The target was a cupin type-2 domain-containing protein, with this sequence: MVKNLFSAIPAKLEQEAFNSLLEHNAVKIERIVSEGHTSPESGWYDQDLHEWVLIIQGEGHLEFEDGRIEKMKAGDHLNIPARVKHKVCWTDPNQKTIWLAVFYQD

The starting binder was a nanobody of 115 residues: QVQLVESGGGLVQAGGSLRLSCAASGFSVYLNAIYWYRQAPGKEREWVAAILGVRNAPEYADSVKGRFTISRDNAKNTVYLQMNSLKPEDTAVYYCYVNVLDEYWGQGTQVTVSA

Predicted starting complex, target first:
Amino acid sequence: MVKNLFSAIPAKLEQEAFNSLLEHNAVKIERIVSEGHTSPESGWYDQDLHEWVLIIQGEGHLEFEDGRIEKMKAGDHLNIPARVKHKVCWTDPNQKTIWLAVFYQD
Amino acid sequence: QVQLVESGGGLVQAGGSLRLSCAASGFSVYLNAIYWYRQAPGKEREWVAAILGVRNAPEYADSVKGRFTISRDNAKNTVYLQMNSLKPEDTAVYYCYVNVLDEYWGQGTQVTVSA
């Protein structure tokens, strides 16, 4: 059944919404919806899987432990290798930002 | 088939502690964000805490920060909510929730905090 990334988005988001789109042995695909949120609440994400992330709509900024900031807008994508510490330091509070994340391993 | 089964609720005095469990089947707690919600009588269901799957990050509602701790045991495919310094206003049915292709809710476990 065809599904749409722009549908089923709550009008009010207390925190980022994380929805699994595909889960398979080698890969997971996830939608993330942000609207002015930052994450994680404290510290850094530090994950065992590689993450390829794309912004479908909106704008978000990723900060890395070395101080690098990657500013991403619609159409931008980035690969984050496993164990690379990162966080979402800003997302546009004036619109829904829709991220597509693909998790994979070696 | 996706299932969530909460347990560990009960009656406790204010200032006490309880640990809730959410046993999951049909999906991985390591890979998926799992949320705790609660609903007091006559109130809307409200978010309490989450653990963000692969990102392994806990998140908390302001009303429970510093008192509640979410954790998981990936080998048992189970998420826990450690509730300390409980207050009468924490009285509610506690539910776990996941969105894996669709929304899934557990049946809930009652927590009652007496003054």
């Amino acid at each position: 059944m065809v599904k749409n990334l722009f549908s089923a988005i709550p009008a009010k988001l207390e925190q980022e919404a994380f929805n699994s789109l595909l889960e398979h042995n080698a890969v997971k695909i996830e939608r993330i919806v942000s609207e002015g949120h930052t994450s994680p609440e404290s510290g850094w994400y530090d994950q065992d899987l590689h993450e390829w992330v794309l912004i479908i709509q909106g704008e978000g900024h990723l900060e890395f432990e070395d101080g690098r900031i990657e500013k991403m807008k619609a159409g931008d994508h980035l690969n984050i290798p496993a164990r690379v510490k990162h966080k979402v330091c800003w997302t546009d509070p004036n619109q829904k930002t829709i991220w597509l994340a693909v998790f994979y391993q070696d | 088939q996706v299932q969530l089964v909460e347990s560990g609720g009960g009656l406790v005095q204010a200032g006490g502690s309880l640990r809730l469990s959410c046993a999951a089947s049909g999906f991985s707690v390591y890979l998926n964000a799992i949320y705790w919600y609660r609903q007091a009588p006559g109130k809307e269901r409200e978010w309490v805490a989450a653990i963000l799957g692969v990102r392994n990050a806990p998140e908390y509602a302001d009303s429970v920060k510093g008192r509640f701790t979410i954790s998981r045991d990936n080998a048992k495919n189970t998420v826990y909510l450690q509730m300390n310094s409980l207050k009468p206003e924490d009285t509610a049915v506690y539910y776990c929730y996941v969105n894996v292709l669709d929304e899934y809710w557990g049946q809930g476990t009652q927590v009652t905090v007496s003054a």

Residues are numbered sequentially along each chain, not by an antibody scheme. All structures and binding outcomes here were computed, and none was measured in an experiment.

The site spanned several target strands and their neighbouring loops. The binder's CDR2 loop lay against a hydrophobic patch formed by target F18, Y45, L49 and F103, with the acidic target residues E30 and E51 alongside. CDR1 met target E23 and K28, while CDR3 paired its backbone with that of target S20. Every edit was made in the binder, and each mutant was built from and compared with the best design so far.

The first mutant combined Y to W at position 30, A to D at position 57 and P to H at position 58, and was predicted to weaken binding greatly. Binder A57 had rested against target Y45, while the other two residues only grazed the target. The mutant could not be placed reliably. A carboxylate may have suited that aromatic surface less well than a methyl group, although the edits were not separated.

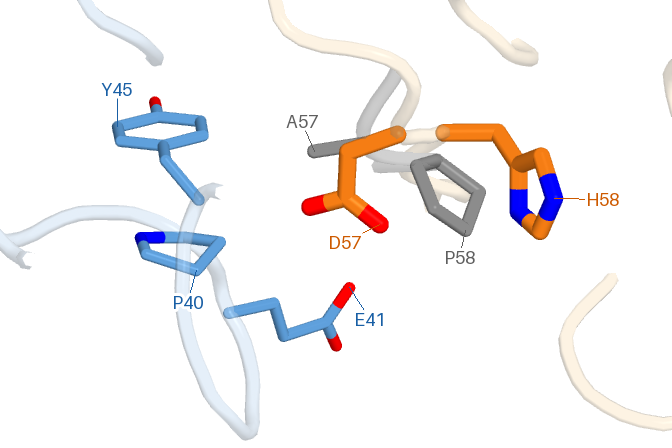
A to D at position 57 and P to H at position 58 near target P40, E41 and Y45, with old side chains gray, new ones orange and target residues blue. Each close-up shows one of several predicted models, with close polar atoms joined by dashes; some don't hold up in repeat predictions, and the text doesn't count them.

With Y to F at position 35 and R to Q at position 55, the modelled interface became far weaker. Binder Y35 had made only glancing contacts, but R55 had lain against target F18, Y45 and F103 and formed salt bridges with target E30 and E51. No dependable pose emerged. Glutamine is shorter than arginine and uncharged, so losing those bridges was a plausible cause.

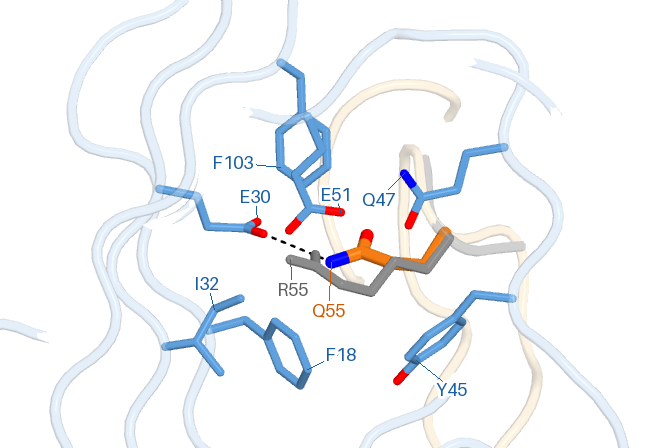
R to Q at position 55, among target F18, E30, Y45, E51 and F103.

Carrying S to T at position 28 and P to N at position 58, the predicted complex appeared more stable than the starting one. Serine had scarcely reached target E23, whereas threonine made hydrogen bonds to it, including through the backbone. Binder N58 had no lasting contact, and binder Y60 lost its backbone hydrogen bond to target E41. The new bonds offered the simplest explanation, though replacing proline could also have helped. Both edits were carried forward.

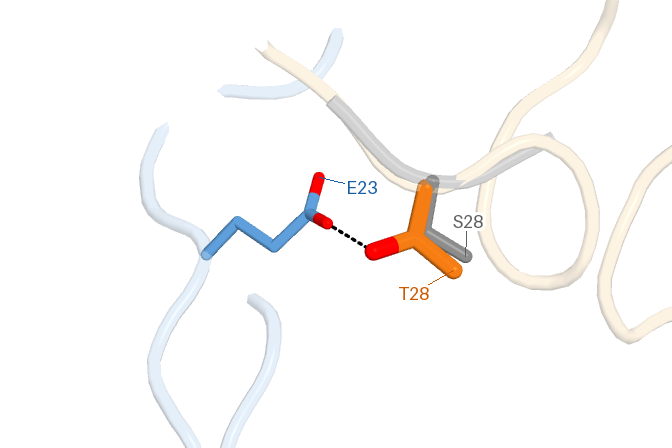
S to T at position 28, beside target E23.

Together, L to N at position 31, Y to F at position 35 and R to I at position 55 were predicted to be highly detrimental to binding. Binder L31 had leaned on target E23 and made a backbone hydrogen bond to target K28. The new contacts were too uncertain to read, but isoleucine, though hydrophobic, could not have replaced arginine's salt bridges.

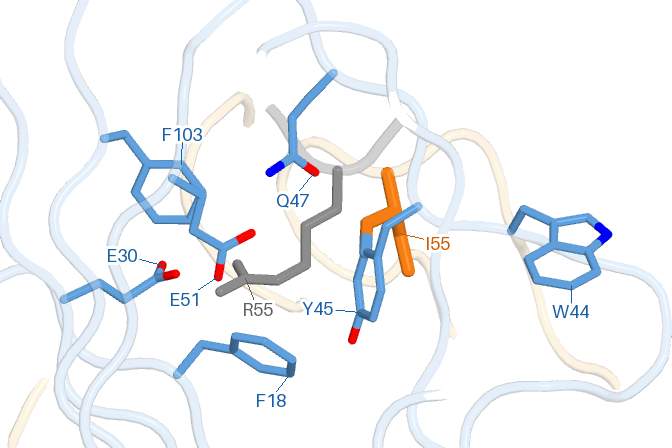
R to I at position 55, with target F18, E30, Y45, E51 and F103.

For L to V at position 31, Y to F at position 35 and R to P at position 55, computed affinity fell far below that of the best design so far. Again the binder found no convincing placement. Besides removing the positive charge, proline restricts the backbone and may have distorted CDR2.

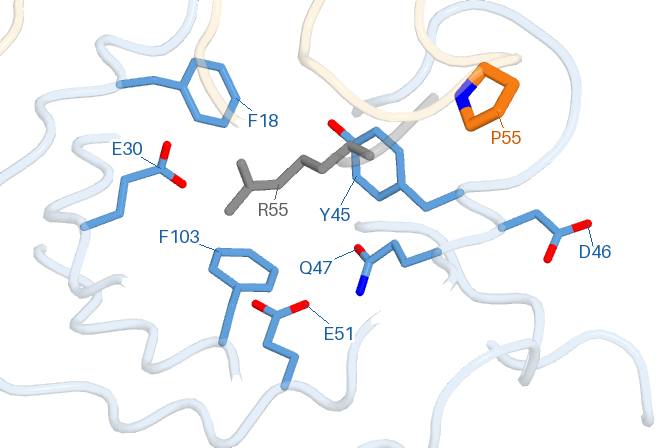
R to P at position 55, overlaid on the earlier design's pose near target F18, E30, Y45, E51 and F103.

In the computational screen, Y to R at position 30 with R to V at position 55 was predicted to weaken binding. Binder position 30 exchanged a hydrogen bond to target D48 for a salt bridge. Valine still touched target Y45 and F103 but not F18, E30 or E51, and binder L52 lost contact with target Y45. A new charge pair at the edge apparently could not repay these central losses.

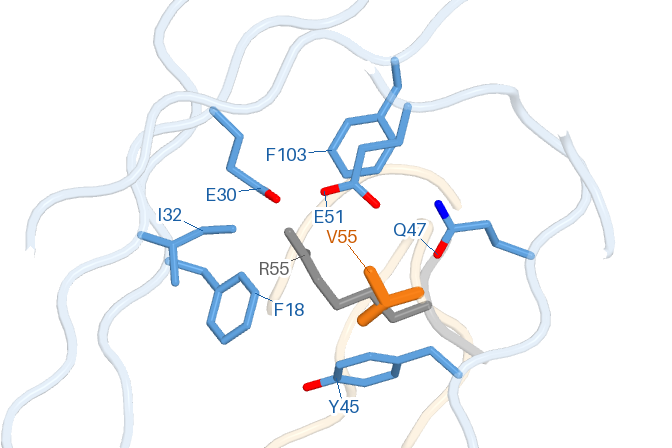
R to V at position 55, facing target F18, E30, Y45, E51 and F103.

Under T to E at position 28 and Y to A at position 35, the modelled interface became neither clearly stronger nor weaker. Binder T28's hydrogen bonds to target E23 disappeared, as did binder Y35's light contacts with target residues 15 to 18. Neither side chain therefore seemed essential in this design. The edits were not kept.

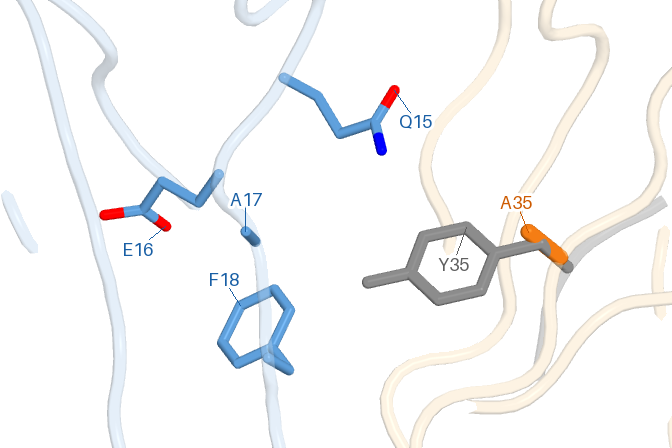
Y to A at position 35, next to target Q15, E16, A17 and F18.

With V to I at position 54 and N to G at position 56, the predicted complex appeared about as stable as the best design so far. Isoleucine met target L49 and F103 just as valine had, and glycine gave up only a faint contact with target D46. The extra carbon seemed to be tolerated, but neither edit was adopted from this mutant.

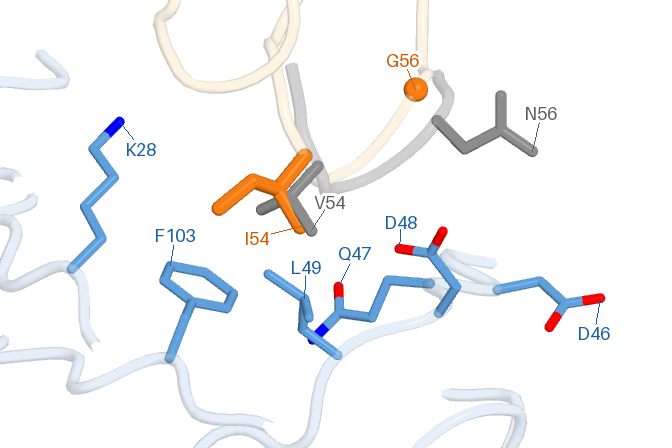
V to I at position 54 and N to G at position 56, near target D46, L49 and F103.

The combination of L to Y at position 31, R to S at position 55 and N to G at position 56 was expected to harm binding severely. No trustworthy pose was obtained. Serine was probably too small to cover the target's aromatic patch and had no charge for its glutamates, while the bulkier tyrosine may have added strain.

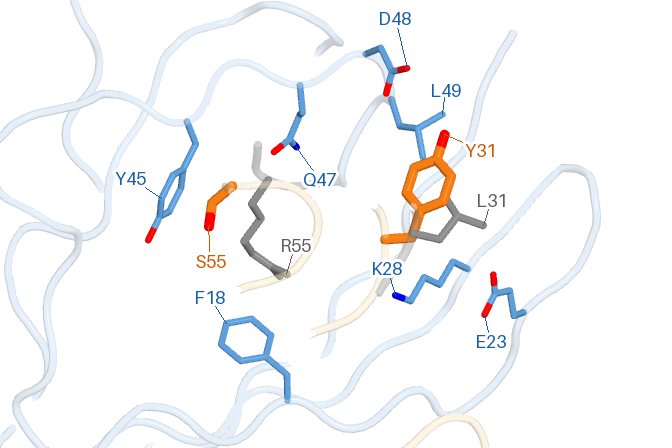
R to S at position 55 and L to Y at position 31, with target F18, E23, K28 and Y45.

After L to I at position 31 and V to Y at position 54, predicted affinity was diminished. Isoleucine preserved leucine's contacts, and tyrosine reached target K28 as well as L49 and F103. Binder N56 gained a hydrogen bond to the backbone of target D46, while binder T28 lost one to target E23. These exchanges did not clearly explain the decline.

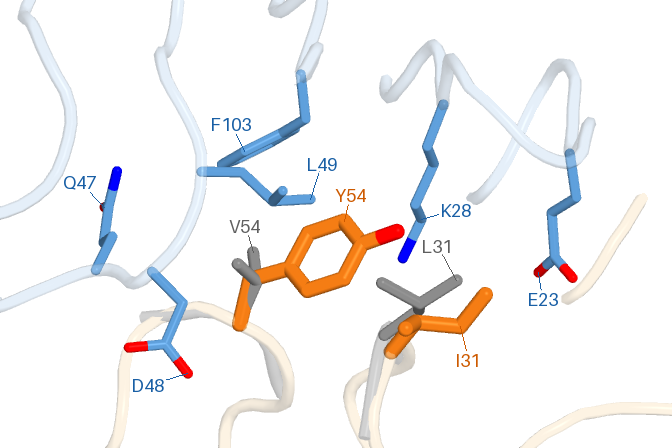
V to Y at position 54 and L to I at position 31, beside target E23, K28, L49 and F103.

The mutant with R to Y at position 55 and N to D at position 99 was predicted to bind more weakly. Tyrosine kept the aromatic contacts, added target I32 and Q47, and formed a hydrogen bond with target E51. Binder D99 gained a hydrogen bond to target N19, while binder Y30 lost its bond to target D48. Both salt bridges at position 55 were gone, suggesting that broader packing was no substitute for positive charge.

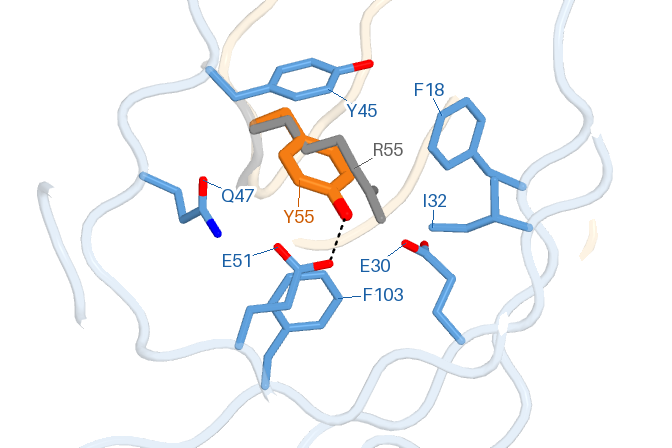
R to Y at position 55, among target F18, E30, I32, Y45, Q47, E51 and F103.

With L to F at position 31, V to L at position 54 and R to S at position 55, the computed interface became much weaker. The binder's placement was unresolved. Serine again removed the partner of target E30 and E51, and the other edits may have disturbed the fit against target E23, L49 and F103.

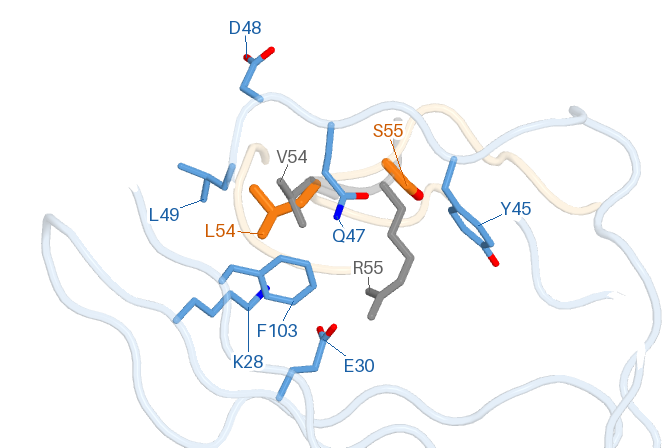
R to S at position 55 and V to L at position 54, near target E30, Y45, L49 and F103.

Carrying F to I at position 27, L to K at position 31 and R to E at position 55, the modelled complex appeared far less stable. Glutamate retained the aromatic contacts but put a negative charge near target E30, probably turning attraction into repulsion. CDR1 also loosened: binder positions 27 and 31 lost touch with target E23, and binder T28, Y30 and N32 lost hydrogen bonds.

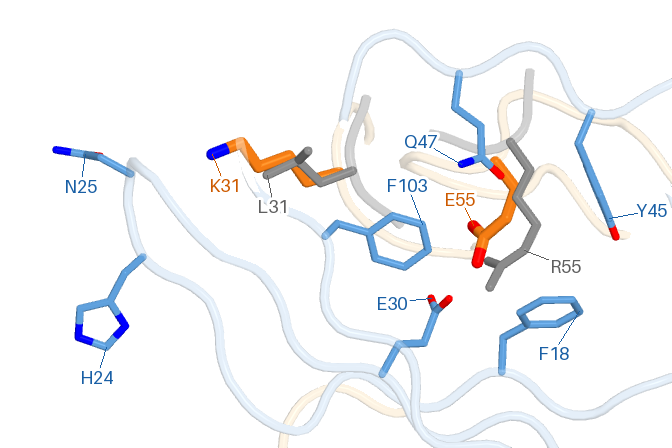
R to E at position 55 and L to K at position 31, with target F18, H24, N25, E30, Y45 and F103.

The pair T to V at position 28 and Y to A at position 30 was predicted to be roughly neutral for binding. Hydrogen bonds from these positions to target E23 and D48 vanished, along with binder L31's bond to target K28 and binder V54's contact with target L49. Possibly in compensation, binder R55 reached target I32 and binder N56 bonded to the backbone of target D46. The edits were set aside.

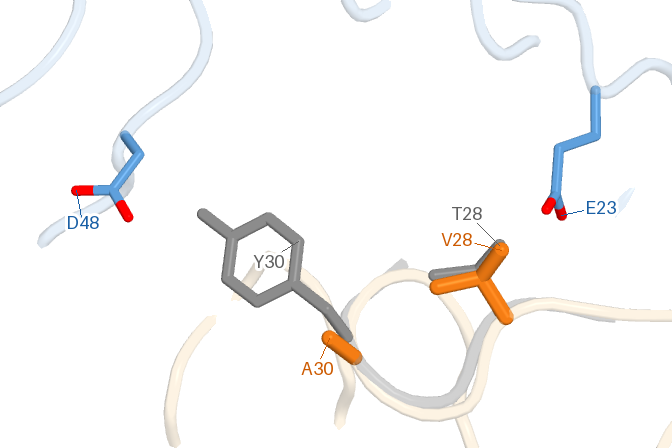
T to V at position 28 and Y to A at position 30, beside target E23 and D48.

For L to I at position 31 and L to M at position 52, computed affinity dropped sharply. Binder L52 had sat against target F18 and Y45, and the mutant had no reliable pose. Isoleucine at position 31 had preserved leucine's contacts in an earlier mutant, so suspicion fell more on the longer, more flexible methionine, without proof.

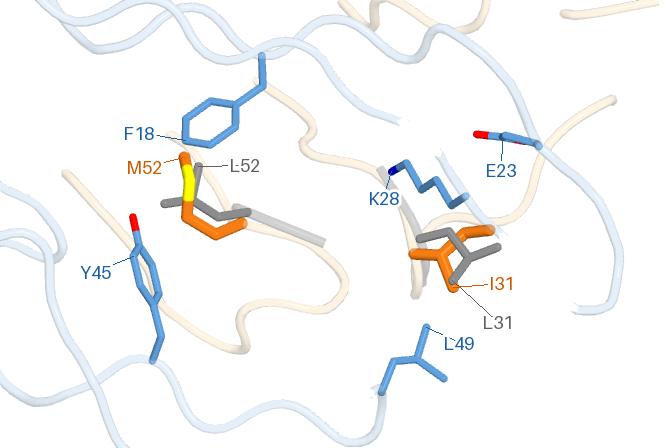
L to I at position 31 and L to M at position 52, near target F18, E23, K28 and Y45.

In the screen, T to N at position 28, V to I at position 54 and V to Y at position 100 were together predicted to strengthen binding greatly. In CDR3, valine had touched target S20, whereas tyrosine lay against target E23. Binder N28 only brushed that glutamate, and binder I54 kept the contacts with target L49 and F103. Since isoleucine had earlier been part of a neutral mutant, the broad tyrosine ring was the likeliest contributor, though it was not tested alone. All three edits were carried forward.

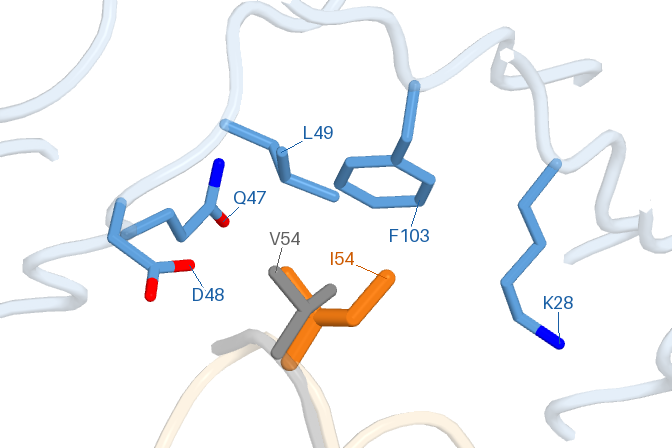
V to I at position 54, with target K28, Q47, D48, L49 and F103.

Under Y to L at position 35 and Y to K at position 100, the predicted interface became far weaker. In the best design so far, binder Y35 pressed against target Q15 and made a hydrogen bond to the backbone of target F18; leucine merely skimmed Q15. Lysine formed a salt bridge with target E23 and binder N99 gained a hydrogen bond, but binder N32, W47 and E59 lost hydrogen bonds. Charge pairing apparently could not replace what the two tyrosines supplied.

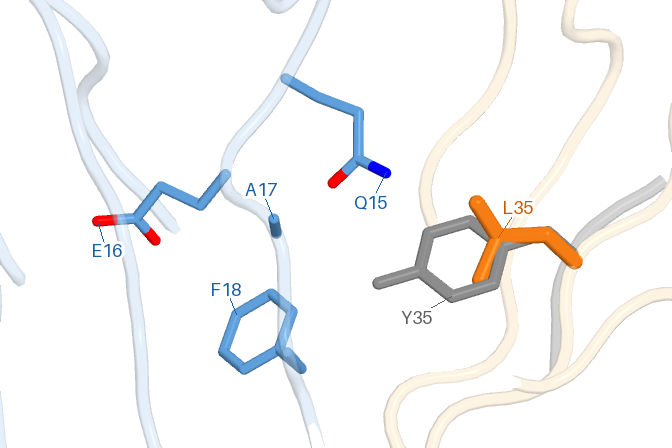
Y to L at position 35, alongside target Q15, E16, A17 and F18.

After I to V at position 54, N to D at position 99 and Y to V at position 100, predicted affinity was greatly diminished. Binder V54 kept the same partners and D99 added a hydrogen bond to target N19, but binder V100 hardly reached target S20 or E23. Binder A33 lost contact with target F18, and binder W47 with target E14. This again pointed to Y100 without isolating it.

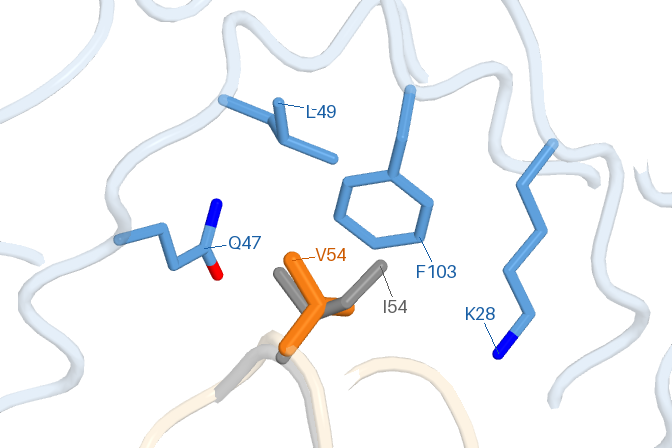
I to V at position 54, near target K28, Q47, L49 and F103.

The best design overall carried S to N at position 28, V to I at position 54, P to N at position 58 and V to Y at position 100, and was predicted to bind far better than the start. Its sequence was: QVQLVESGGGLVQAGGSLRLSCAASGFNVYLNAIYWYRQAPGKEREWVAAILGIRNANEYADSVKGRFTISRDNAKNTVYLQMNSLKPEDTAVYYCYVNYLDEYWGQGTQVTVSA

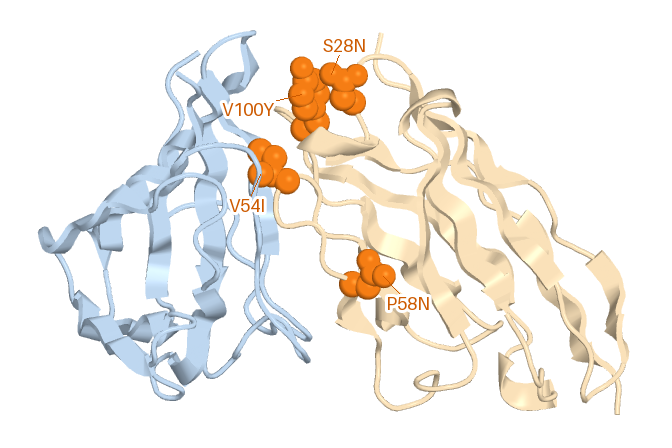
The whole final complex, with the target pale blue, the binder pale orange and side chains that differ from the start as orange spheres.

The predictions favored a binder that matched both the hydrophobic and the acidic character of this site. Arginine at binder position 55 did both, laying its long side chain against target F18, Y45 and F103 while pairing with E30 and E51. Around it, the favored binder residues were aliphatic: leucine at 52, isoleucine or valine at 54 and a small alanine at 57. Binder L31, N32 and Y100 gathered around target E23, binder Y35 bonded to the backbone of target F18, and the backbones of binder N99 and L101 paired with target S20. Binder positions 28, 30 and 56 seemed more forgiving.

The predictions argued most consistently against replacing binder R55 or L31, and also disfavored mutants that removed Y100 or introduced methionine at 52, tyrosine at 54 or aspartate at 57. Because edits always came in groups, each preference remained an inference. Taken together, they favored keeping the positive charge amid the aliphatic side chains of CDR2, with a tyrosine from CDR3 against target E23.